The target is a bacterial Roadblock/LC7 domain-containing protein.

Target sequence: MKMNGEVKQKINDALSHLIWETSSKCVFLVDINGNLISAAGYTGDIDTVDLASLSASHFAATAALARMMNDNKFTVLFHKGKKESIDINKVGSKYLLVTVFGEKTVLGVLQKETKKTIDSLESILKEYSKVEEKPIKDVKNTLSQEIDSLLKDM

Starting minibinder sequence: DDIVEMRSEDGNRLVLTRREDGDDVLYTLRHSRPGEPDRVMTLRVAPDGSYRREGADPPDPDSPLARRAVQALVQIFDIFRPGSAAALQ

Folding the sequences together gives this model.
């Protein structure tokens, strides 16, 4: 999943803009296999590789449970923690936008700005997908296989 | 304590909660669709992983779907619970 420098810069700019508008702690773009694509914000107390992997697993598991309840079009997951919360949004079919935030962030503002950021990311990533033409079939990842299996168990 | 919510573009919501009750864990699922009453159910999970649905329905612990639902609930709430390996506290 190699991205050229212009695409990477556009992605990072979009993530940084979301942080600026929302006062969130940090923001990650993650593929559905749990691989970290880009991160912005304060990550000094976070294992970003683990958070990317766990966020993809979290979205997949919760989406699978939602399908058991006969709802299969969920695109947003919100997890409220004690001090920090996480908001996970689908970006197209292959990516997740993961935002970690605390009390400084107004949830309504986050939801509105996240929608704008998703639209921007979809445009950027659509250009990247056109250049690549074919997804890489040979990426074998235990987490990716678990995500696909959970999504199909309905 | 802990709350997980999924939303769809159609306005459907699934809200999950987790709380401890003695040695057991109670998961409540609230399913909402616009224009319909909410549907709420509770799953009780013992420390040994056995579980039952609370309420009028009889338990069915051997259902493959029920087992996967319990696994998903445990995974969902364990990722970011305090004291776990998760980054959030």
């Amino acid at each position: 999943m190699k991205m050229n420098g212009e695409v990477k810069q556009k992605i990072n700019d979009a993530l940084s803009h979301l942080i600026w508008e929302t006062s969130s702690k940090c923001v990650f773009l993650v593929d559905i296999n749990g691989n970290l694509i880009s991160a912005a914000g304060y990550t000094g107390d976070i294992d970003t590789v683990d958070l990317a992997s766990l966020s993809a697993s979290h979205f997949a598991a919760t989406a699978a449970l939602a399908r058991m309840m006969n709802d299969n079009k969920f695109t947003v997951l919100f997890h409220k923690g004690k001090k920090e919360s996480i908001d996970i949004n689908k970006v197209g079919s292959k990516y997740l936008l993961v935002t970690v935030f605390g009390e400084k962030t107004v949830l309504g503002v986050l939801q509105k700005e996240t929608k704008k950021t998703i639209d921007s990311l979809e445009s950027i990533l659509k250009e990247y997908s056109k250049v690549e033409e074919k997804p890489i079939k040979d990426v074998k990842n235990t987490l990716s296989q678990e995500i696909d299996s959970l999504l199909k168990d309905m | 304590d802990d709350i997980v919510e999924m939303r769809s573009e159609d306005g459907n919501r699934l809200v999950l909660t987790r709380r401890e009750d003695g040695d057991d864990v109670l998961y409540t699922l609230r399913h909402s669709r616009p224009g319909e009453p909410d549907r709420v159910m509770t799953l009780r999970v013992a420390p040994d992983g056995s579980y039952r649905r609370e309420g009028a329905d009889p338990p069915d612990p051997d259902s493959p779907l029920a087992r996967r639902a319990v696994q998903a609930l445990v995974q969902i709430f364990d990722i970011f619970r305090p004291g776990s390996a998760a980054a959030l506290q």

All structures and binding outcomes here come from computational prediction, and none has been measured.

## Design 1: R68K

The takeaway for R68K is that predicted binding holds steady. Arg68, on the binder's helix, has no steady contact with the target, while the lysine rests against target Met68. Nearby, binder Leu65 also meets Met68, and binder Ala72 meets target Leu65. This extra packing brings no clear benefit, so the starting sequence remains the best design so far.

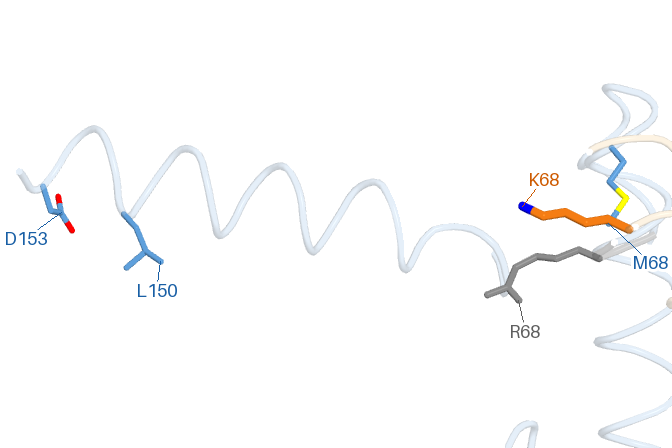
R68K is shown with the old side chain in gray, the new one in orange, and target Met68, Leu150 and Asp153 in blue. These views use one predicted model apiece and draw its polar contacts as dashes; the discussion ignores those that don't recur across predictions.

## Design 2: H31R

After H31R, the binder is predicted to hold the target about as tightly as the best design so far does. His31, in the binder's third strand, lies against target Met69 and Asp71 and hydrogen bonds to the aspartate. Arginine keeps only the Met69 contact and, despite its charge, forms no salt bridge with Asp71. The histidine's hydrogen bond appears dispensable here, but the substitution is not kept.

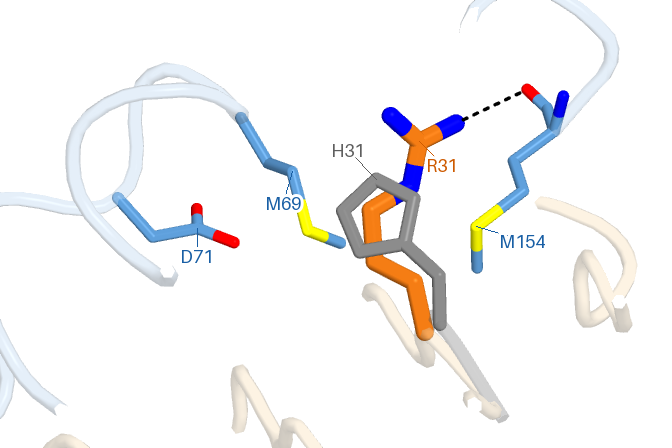
H31R is shown near target Met69, Asp71 and Met154, with the old binder laid onto the new pose.

## Design 3: I3F, R7E, A72R and L88Y

Together, I3F, R7E, A72R and L88Y seem to hurt predicted binding. In the binder's first strand, Phe3 keeps the backbone hydrogen bond with target Lys80 and adds packing against Phe78. Binder Glu7 keeps the backbone bonds with target Thr75 and Val76 but loses the arginine's packing against Val76. On the helix, Arg72 finds no steady partner, like the alanine before it. In the binder's tail, Tyr88 loses the contact that leucine makes with target Ile86.

The lost packing may explain the decline, though no single substitution can be blamed. None is carried forward.

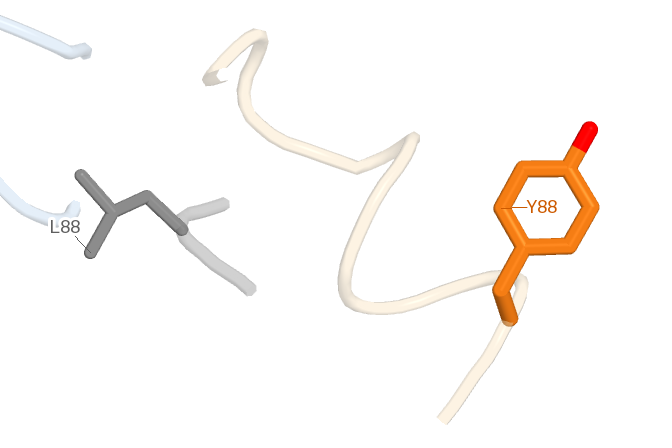
L88Y is shown with the old binder laid onto the new pose and no target residue close enough to draw.

## Design 4: R39K

For R39K, the prediction is essentially unchanged binding. Arg39, in the binder's fourth strand, only grazes target Met69, and the shorter lysine has no consistent contact. Keeping the charge while giving up so marginal a contact plausibly costs little. The starting sequence stays in place.

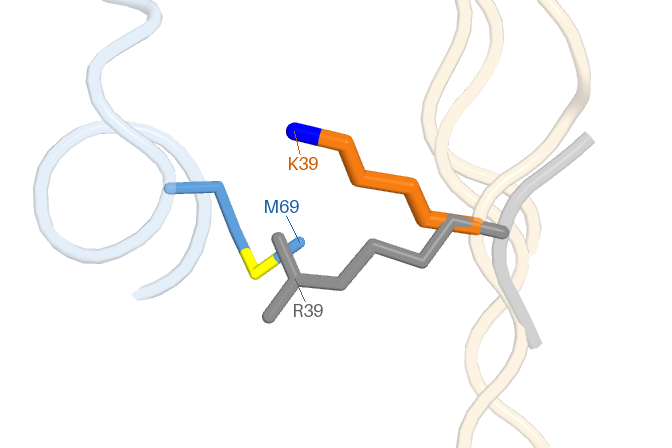
R39K is shown beside target Met69.

## Design 5: D2E

With D2E, the binder is predicted to grip the target more tightly than the best design so far does. Asp2, at the beginning of the binder's first strand, just brushes target Lys80. Glutamate is one methylene longer and hydrogen bonds to target His79, which may secure this end of the strand.

The helix also gains contacts, with binder Leu65 and Arg68 against target Met68 and binder Ala72 against target Leu65. Similar packing accompanies R68K without benefit, so the new hydrogen bond is the likelier explanation. D2E is carried forward.

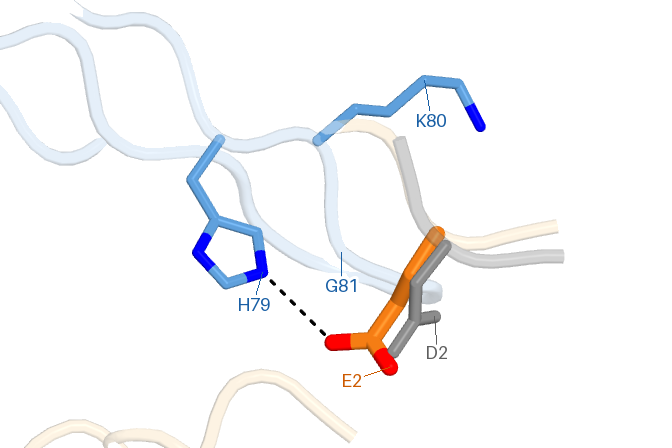
D2E is shown with target His79, Lys80 and Gly81.

## Design 6: M6E, R39I, L65M and L73I

The combination of M6E, R39I, L65M and L73I seems to hurt predicted binding severely. The variant cannot be placed reliably on the target, so its new contacts are unknown. In the best design so far, binder Met6 reaches from the first strand into a largely nonpolar pocket formed by target Phe59, Thr62, Ala63, Phe74 and Leu77. Binder Arg39 grazes target Met69, while binder Leu65 and Leu73 touch target Met68 and Leu65, respectively.

Burying a charged glutamate in the methionine's pocket should be costly, which makes M6E the main suspect, although its effect is not isolated. All four substitutions are dropped.

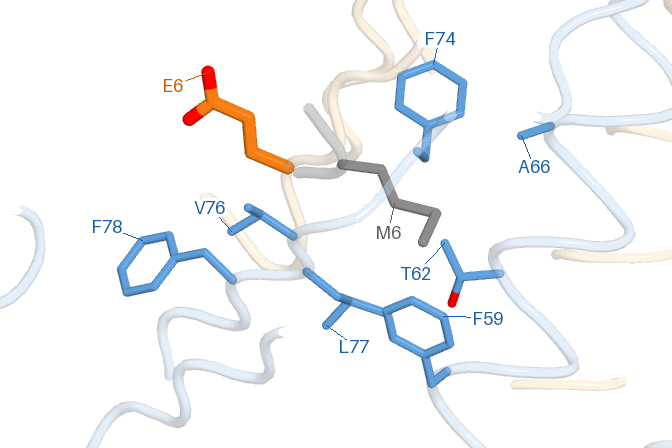
M6E is laid onto the earlier design's pose, among target residues including Phe59, Thr62, Phe74 and Leu77.

## Design 7: F80S

The takeaway for F80S is that predicted binding deteriorates. Phe80, in the loop after the binder's helix, covers target Leu51, Leu54, His58 and Ile86. Serine makes only glancing contact with target His58 and His79, and is probably too small and polar to cover this mostly hydrophobic patch. A new contact between binder Leu14 and target Phe74 does not make up the loss, and Phe80 stays.

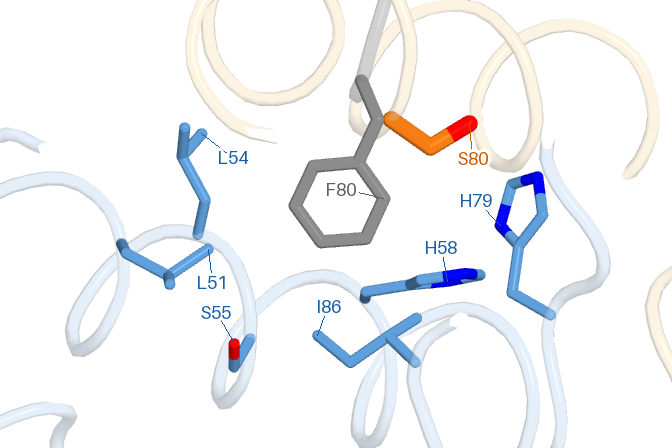
F80S is shown with target Leu51, Leu54, Ser55, His58, His79 and Ile86.

## Design 8: R68Y

After R68Y, the modelled hold on the target is about as tight as in the best design so far. Tyrosine lies against target Met68, as the helix's arginine now does, and binder Leu14 picks up target Phe74. Arginine, lysine and tyrosine can all offer nonpolar surface to a methionine, which may be why the choice matters little. Arg68 is retained.

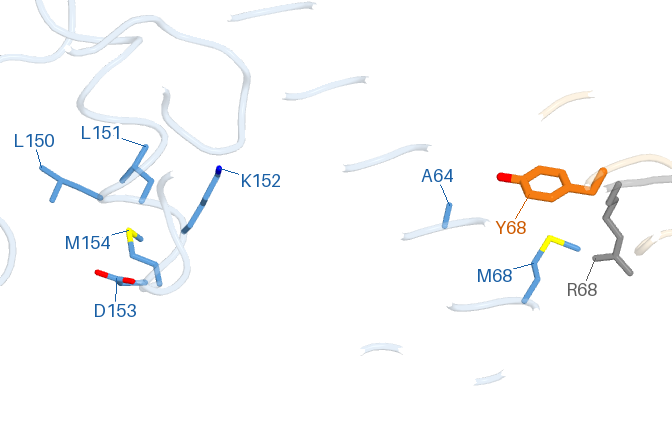
R68Y is shown with target Ala64, Met68 and the stretch from Leu150 to Met154.

## Design 9: N12L

N12L seems neutral for predicted binding. Asn12, in the binder's second strand, touches target Asp71 and Phe74 and hydrogen bonds to the aspartate. Leucine keeps the packing without the bond, and binder Leu14 again gains target Phe74. Either the bond contributes little or the added nonpolar contact offsets its loss. The substitution is not kept.

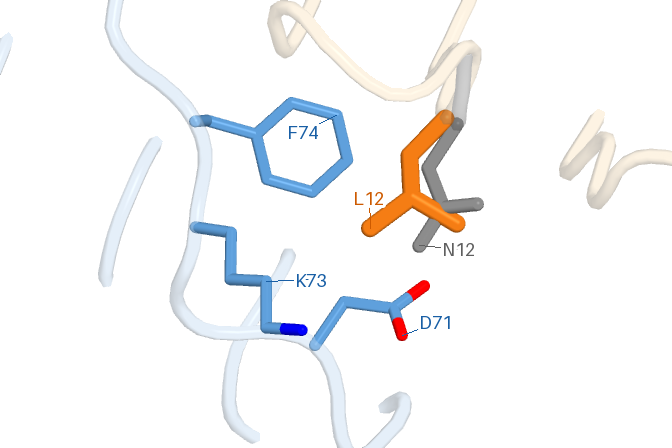
N12L is shown with target Asp71, Lys73 and Phe74.

## Design 10: S8K

For S8K, the computed result is that binding improves. Ser8, at the far end of the binder's first strand, sits against target Lys73 and Phe74. Lysine preserves those contacts and adds a salt bridge to target Asp71 and a hydrogen bond to the backbone of Asn72. Binder His31 gains packing against Asp71, while binder Arg33 loses its own salt bridge to it.

A long, positive side chain appears to suit this target loop, reaching both its acidic group and its backbone. S8K joins D2E in the best design so far.

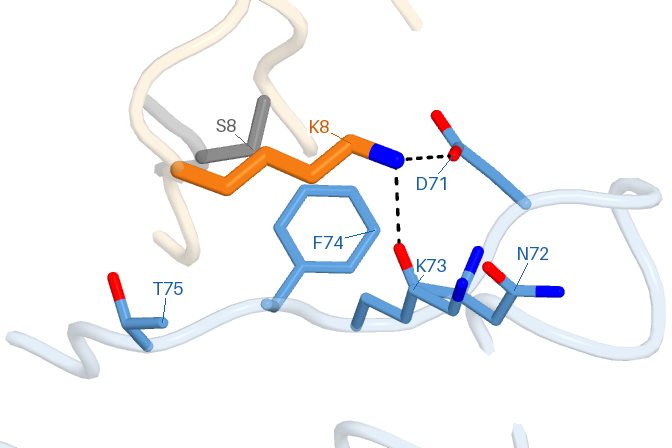
S8K is shown with target Asp71, Asn72, Lys73, Phe74 and Thr75.

## Design 11: E5P

After E5P, the binder is expected to hold the target far more loosely than the best design so far does. Glu5, in the middle of the binder's first strand, pairs backbone to backbone with target Phe78. The proline variant yields no trustworthy bound arrangement. Proline lacks a backbone amide hydrogen and restricts the chain's shape, so it probably disrupts the strand pairing. It is discarded.

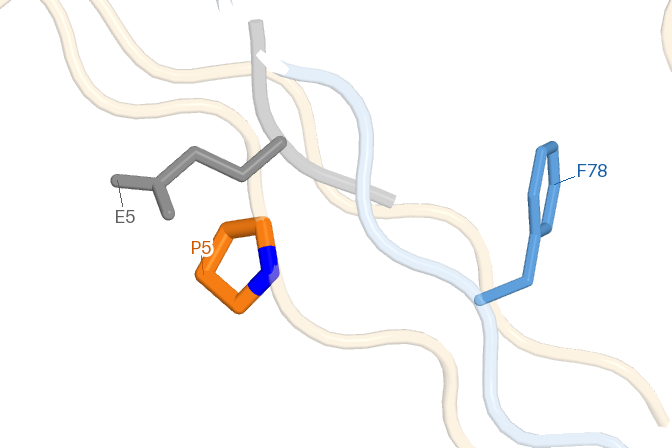
E5P is shown with target Phe78.

## Design 12: E5M

E5M seems to do great harm to predicted binding. The binder shifts, and the backbone bond from position 5 to target Phe78 disappears. Met5 instead contacts target Phe59, Thr62, Ala63, Phe74 and Leu77, the pocket that normally holds binder Met6. In turn, binder Met6 loses target Phe59, binder Val4 loses target His58, and binder Glu2 loses its hydrogen bond to target His79.

Binder Arg33 regains its salt bridge with target Asp71 and binder Leu88 reaches target Leu51, but these gains do not compensate. A second methionine may compete for the pocket and pull the strand out of register, upsetting the same pairing as proline by another route. Glu5 stays.

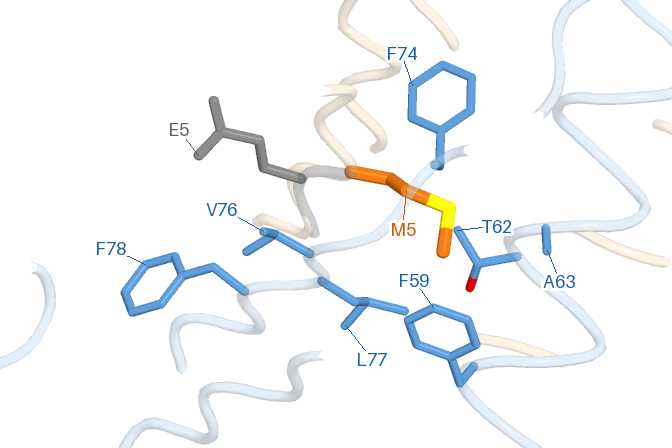
E5M is shown among target residues including Phe59, Thr62, Ala63, Phe74 and Leu77.

## Design 13: Q89D

The takeaway for Q89D is that computed binding stays level. Gln89, the binder's last residue, only skims target Lys83. Aspartate skims target Lys82 and Lys83 without forming a salt bridge, and binder Ala86 gains contact with target Leu51. The chain end may be too loosely engaged for the complementary charge to matter. The substitution is not adopted.

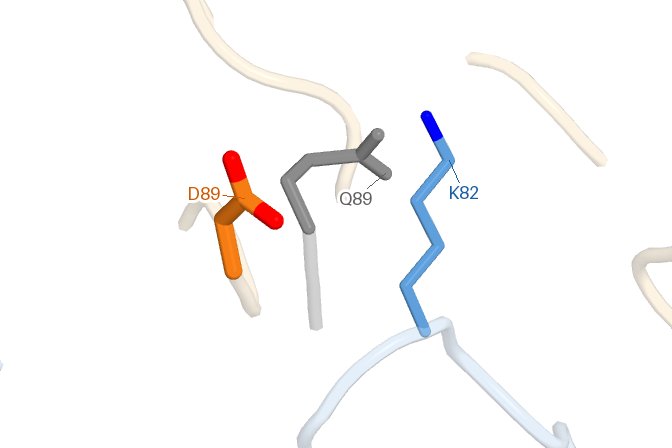
Q89D is shown near target Lys82.

## Design 14: E2K, H31V, A69R and L88A

With E2K, H31V, A69R and L88A, the predicted hold is much looser than in the best design so far. No dependable complex emerges, so only the old contacts offer clues. Binder Glu2 hydrogen bonds to target His79, and binder His31 engages target Met69 and Asp71. On the binder's helix, Ala69 lightly touches target Leu65 and Met68, and in its tail Leu88 rests on target Ser85 and Ile86.

The set reverses a charge, shrinks two contacting side chains and puts a bulky charged group beside a nonpolar surface. Any of these could contribute, and none is kept.

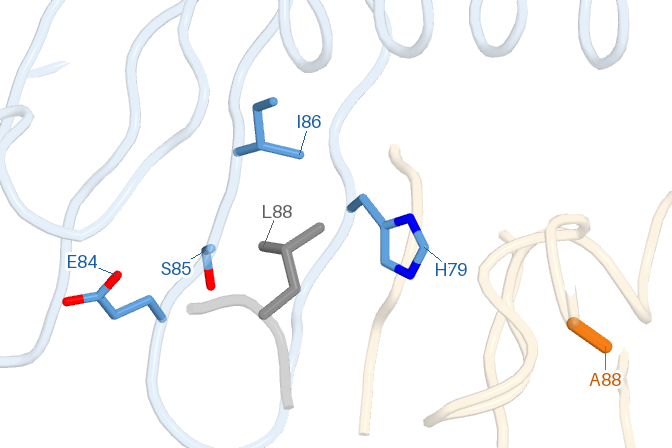
L88A is laid onto the earlier design's pose, near target His79, Glu84, Ser85 and Ile86.

## Design 15: K8Q

K8Q seems to weaken predicted binding. Glutamine still lies against target Lys73 and Phe74 and now hydrogen bonds to their backbone, but it gives up lysine's salt bridge to Asp71 and bond to Asn72. Binder Arg33 takes up a salt bridge with Asp71 and a bond to the backbone of target Met69. Meanwhile, binder His31 loses its packing against Asp71, and binder Arg39 loses the packing and hydrogen bond it now has with Met69.

Serine and glutamine both fall short of lysine, which suggests that positive charge at position 8 matters. Lys8 stays.

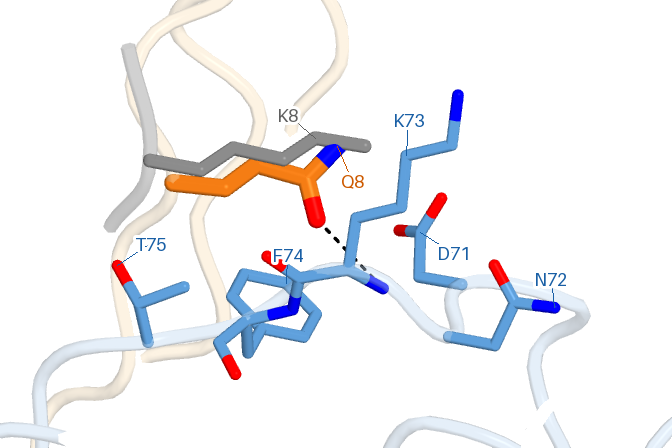
K8Q is shown with target Asp71, Asn72, Lys73, Phe74 and Thr75.

## Design 16: R39V, L65F, Q75G and A85V

For R39V, L65F, Q75G and A85V together, the prediction is that binding improves. On the binder's helix, Phe65 spans target Met68 and Met69, where leucine reaches only Met68. Binder Val39 keeps the packing against Met69 but loses arginine's hydrogen bond to its backbone. Binder Gly75 gives up a faint contact with target Ala61, and position 85 in the tail has no steady contact as either alanine or valine.

Broader nonpolar coverage of the target's methionines is a plausible cause, but the credit cannot be assigned to one substitution. All four are carried forward.

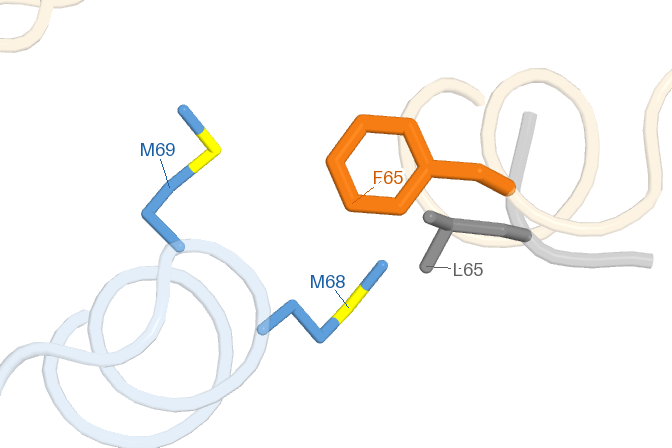
L65F is shown with target Met68 and Met69.

## Design 17: L88I

After L88I, the binder is predicted to hold on about as tightly as the best design so far does. Leucine and isoleucine at this tail position both rest against target Ile86, so either aliphatic shape appears to serve. Leu88 is retained.

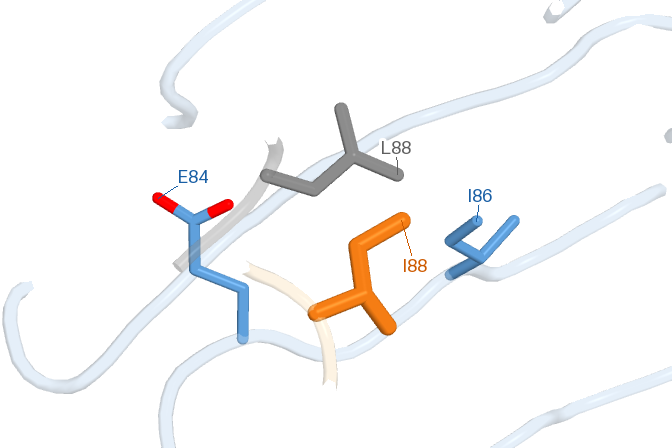
L88I is shown near target Glu84 and Ile86, with the old binder laid onto the new pose.

## The overall best design

Design 16 is the best overall, with predicted binding far better than that of the starting sequence. It carries D2E, S8K, R39V, L65F, Q75G and A85V, and its interface is modelled with confidence.

Final sequence: DEIVEMRKEDGNRLVLTRREDGDDVLYTLRHSRPGEPDVVMTLRVAPDGSYRREGADPPDPDSPFARRAVQALVGIFDIFRPGSVAALQ

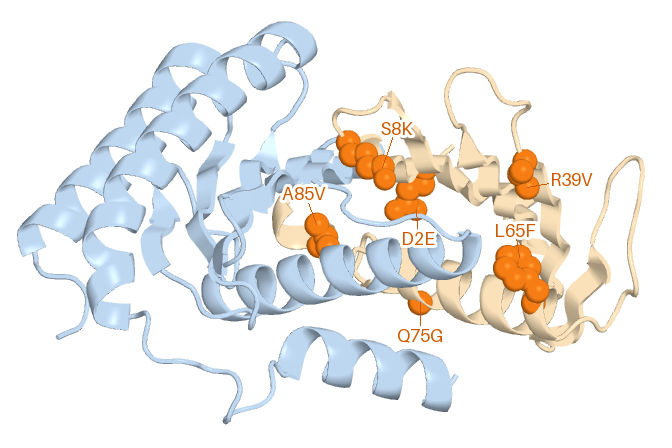
The final complex is shown with the target in pale blue, the binder in pale orange, and the side chains that differ from the start as orange spheres.

## What this target wants from a binder

The predictions favor a binder strand that pairs, through the backbone of positions 3, 5 and 7, with target Lys80, Phe78, Val76 and Thr75. This places binder Met6 in the pocket lined by target Phe59, Phe74 and Leu77. Long polar side chains suit the strand's ends: glutamate at position 2 reaches target His79, and lysine at position 8 reaches target Asp71 and Asn72.

Around the strand, the predictions favor nonpolar coverage. Binder Phe80 supplies a large hydrophobic group for target Leu51, Leu54, His58 and Ile86, with leucine or isoleucine at position 88 also meeting Ile86. Binder Leu14, Leu16, Leu29, Ala72, Leu73 and Ile76 surround target Leu65, though none is tested alone. Binder Phe65 covers target Met68 and Met69, joined at Met69 by Val39, but both are supported only as part of a combined change. The single substitutions at binder positions 12, 31, 68 and 89 make little difference.

The predictions argue against proline or a competing methionine at binder position 5, a neutral replacement for Lys8, and a small polar residue at position 80. They also suggest, less directly, keeping charge out of the pocket that holds Met6.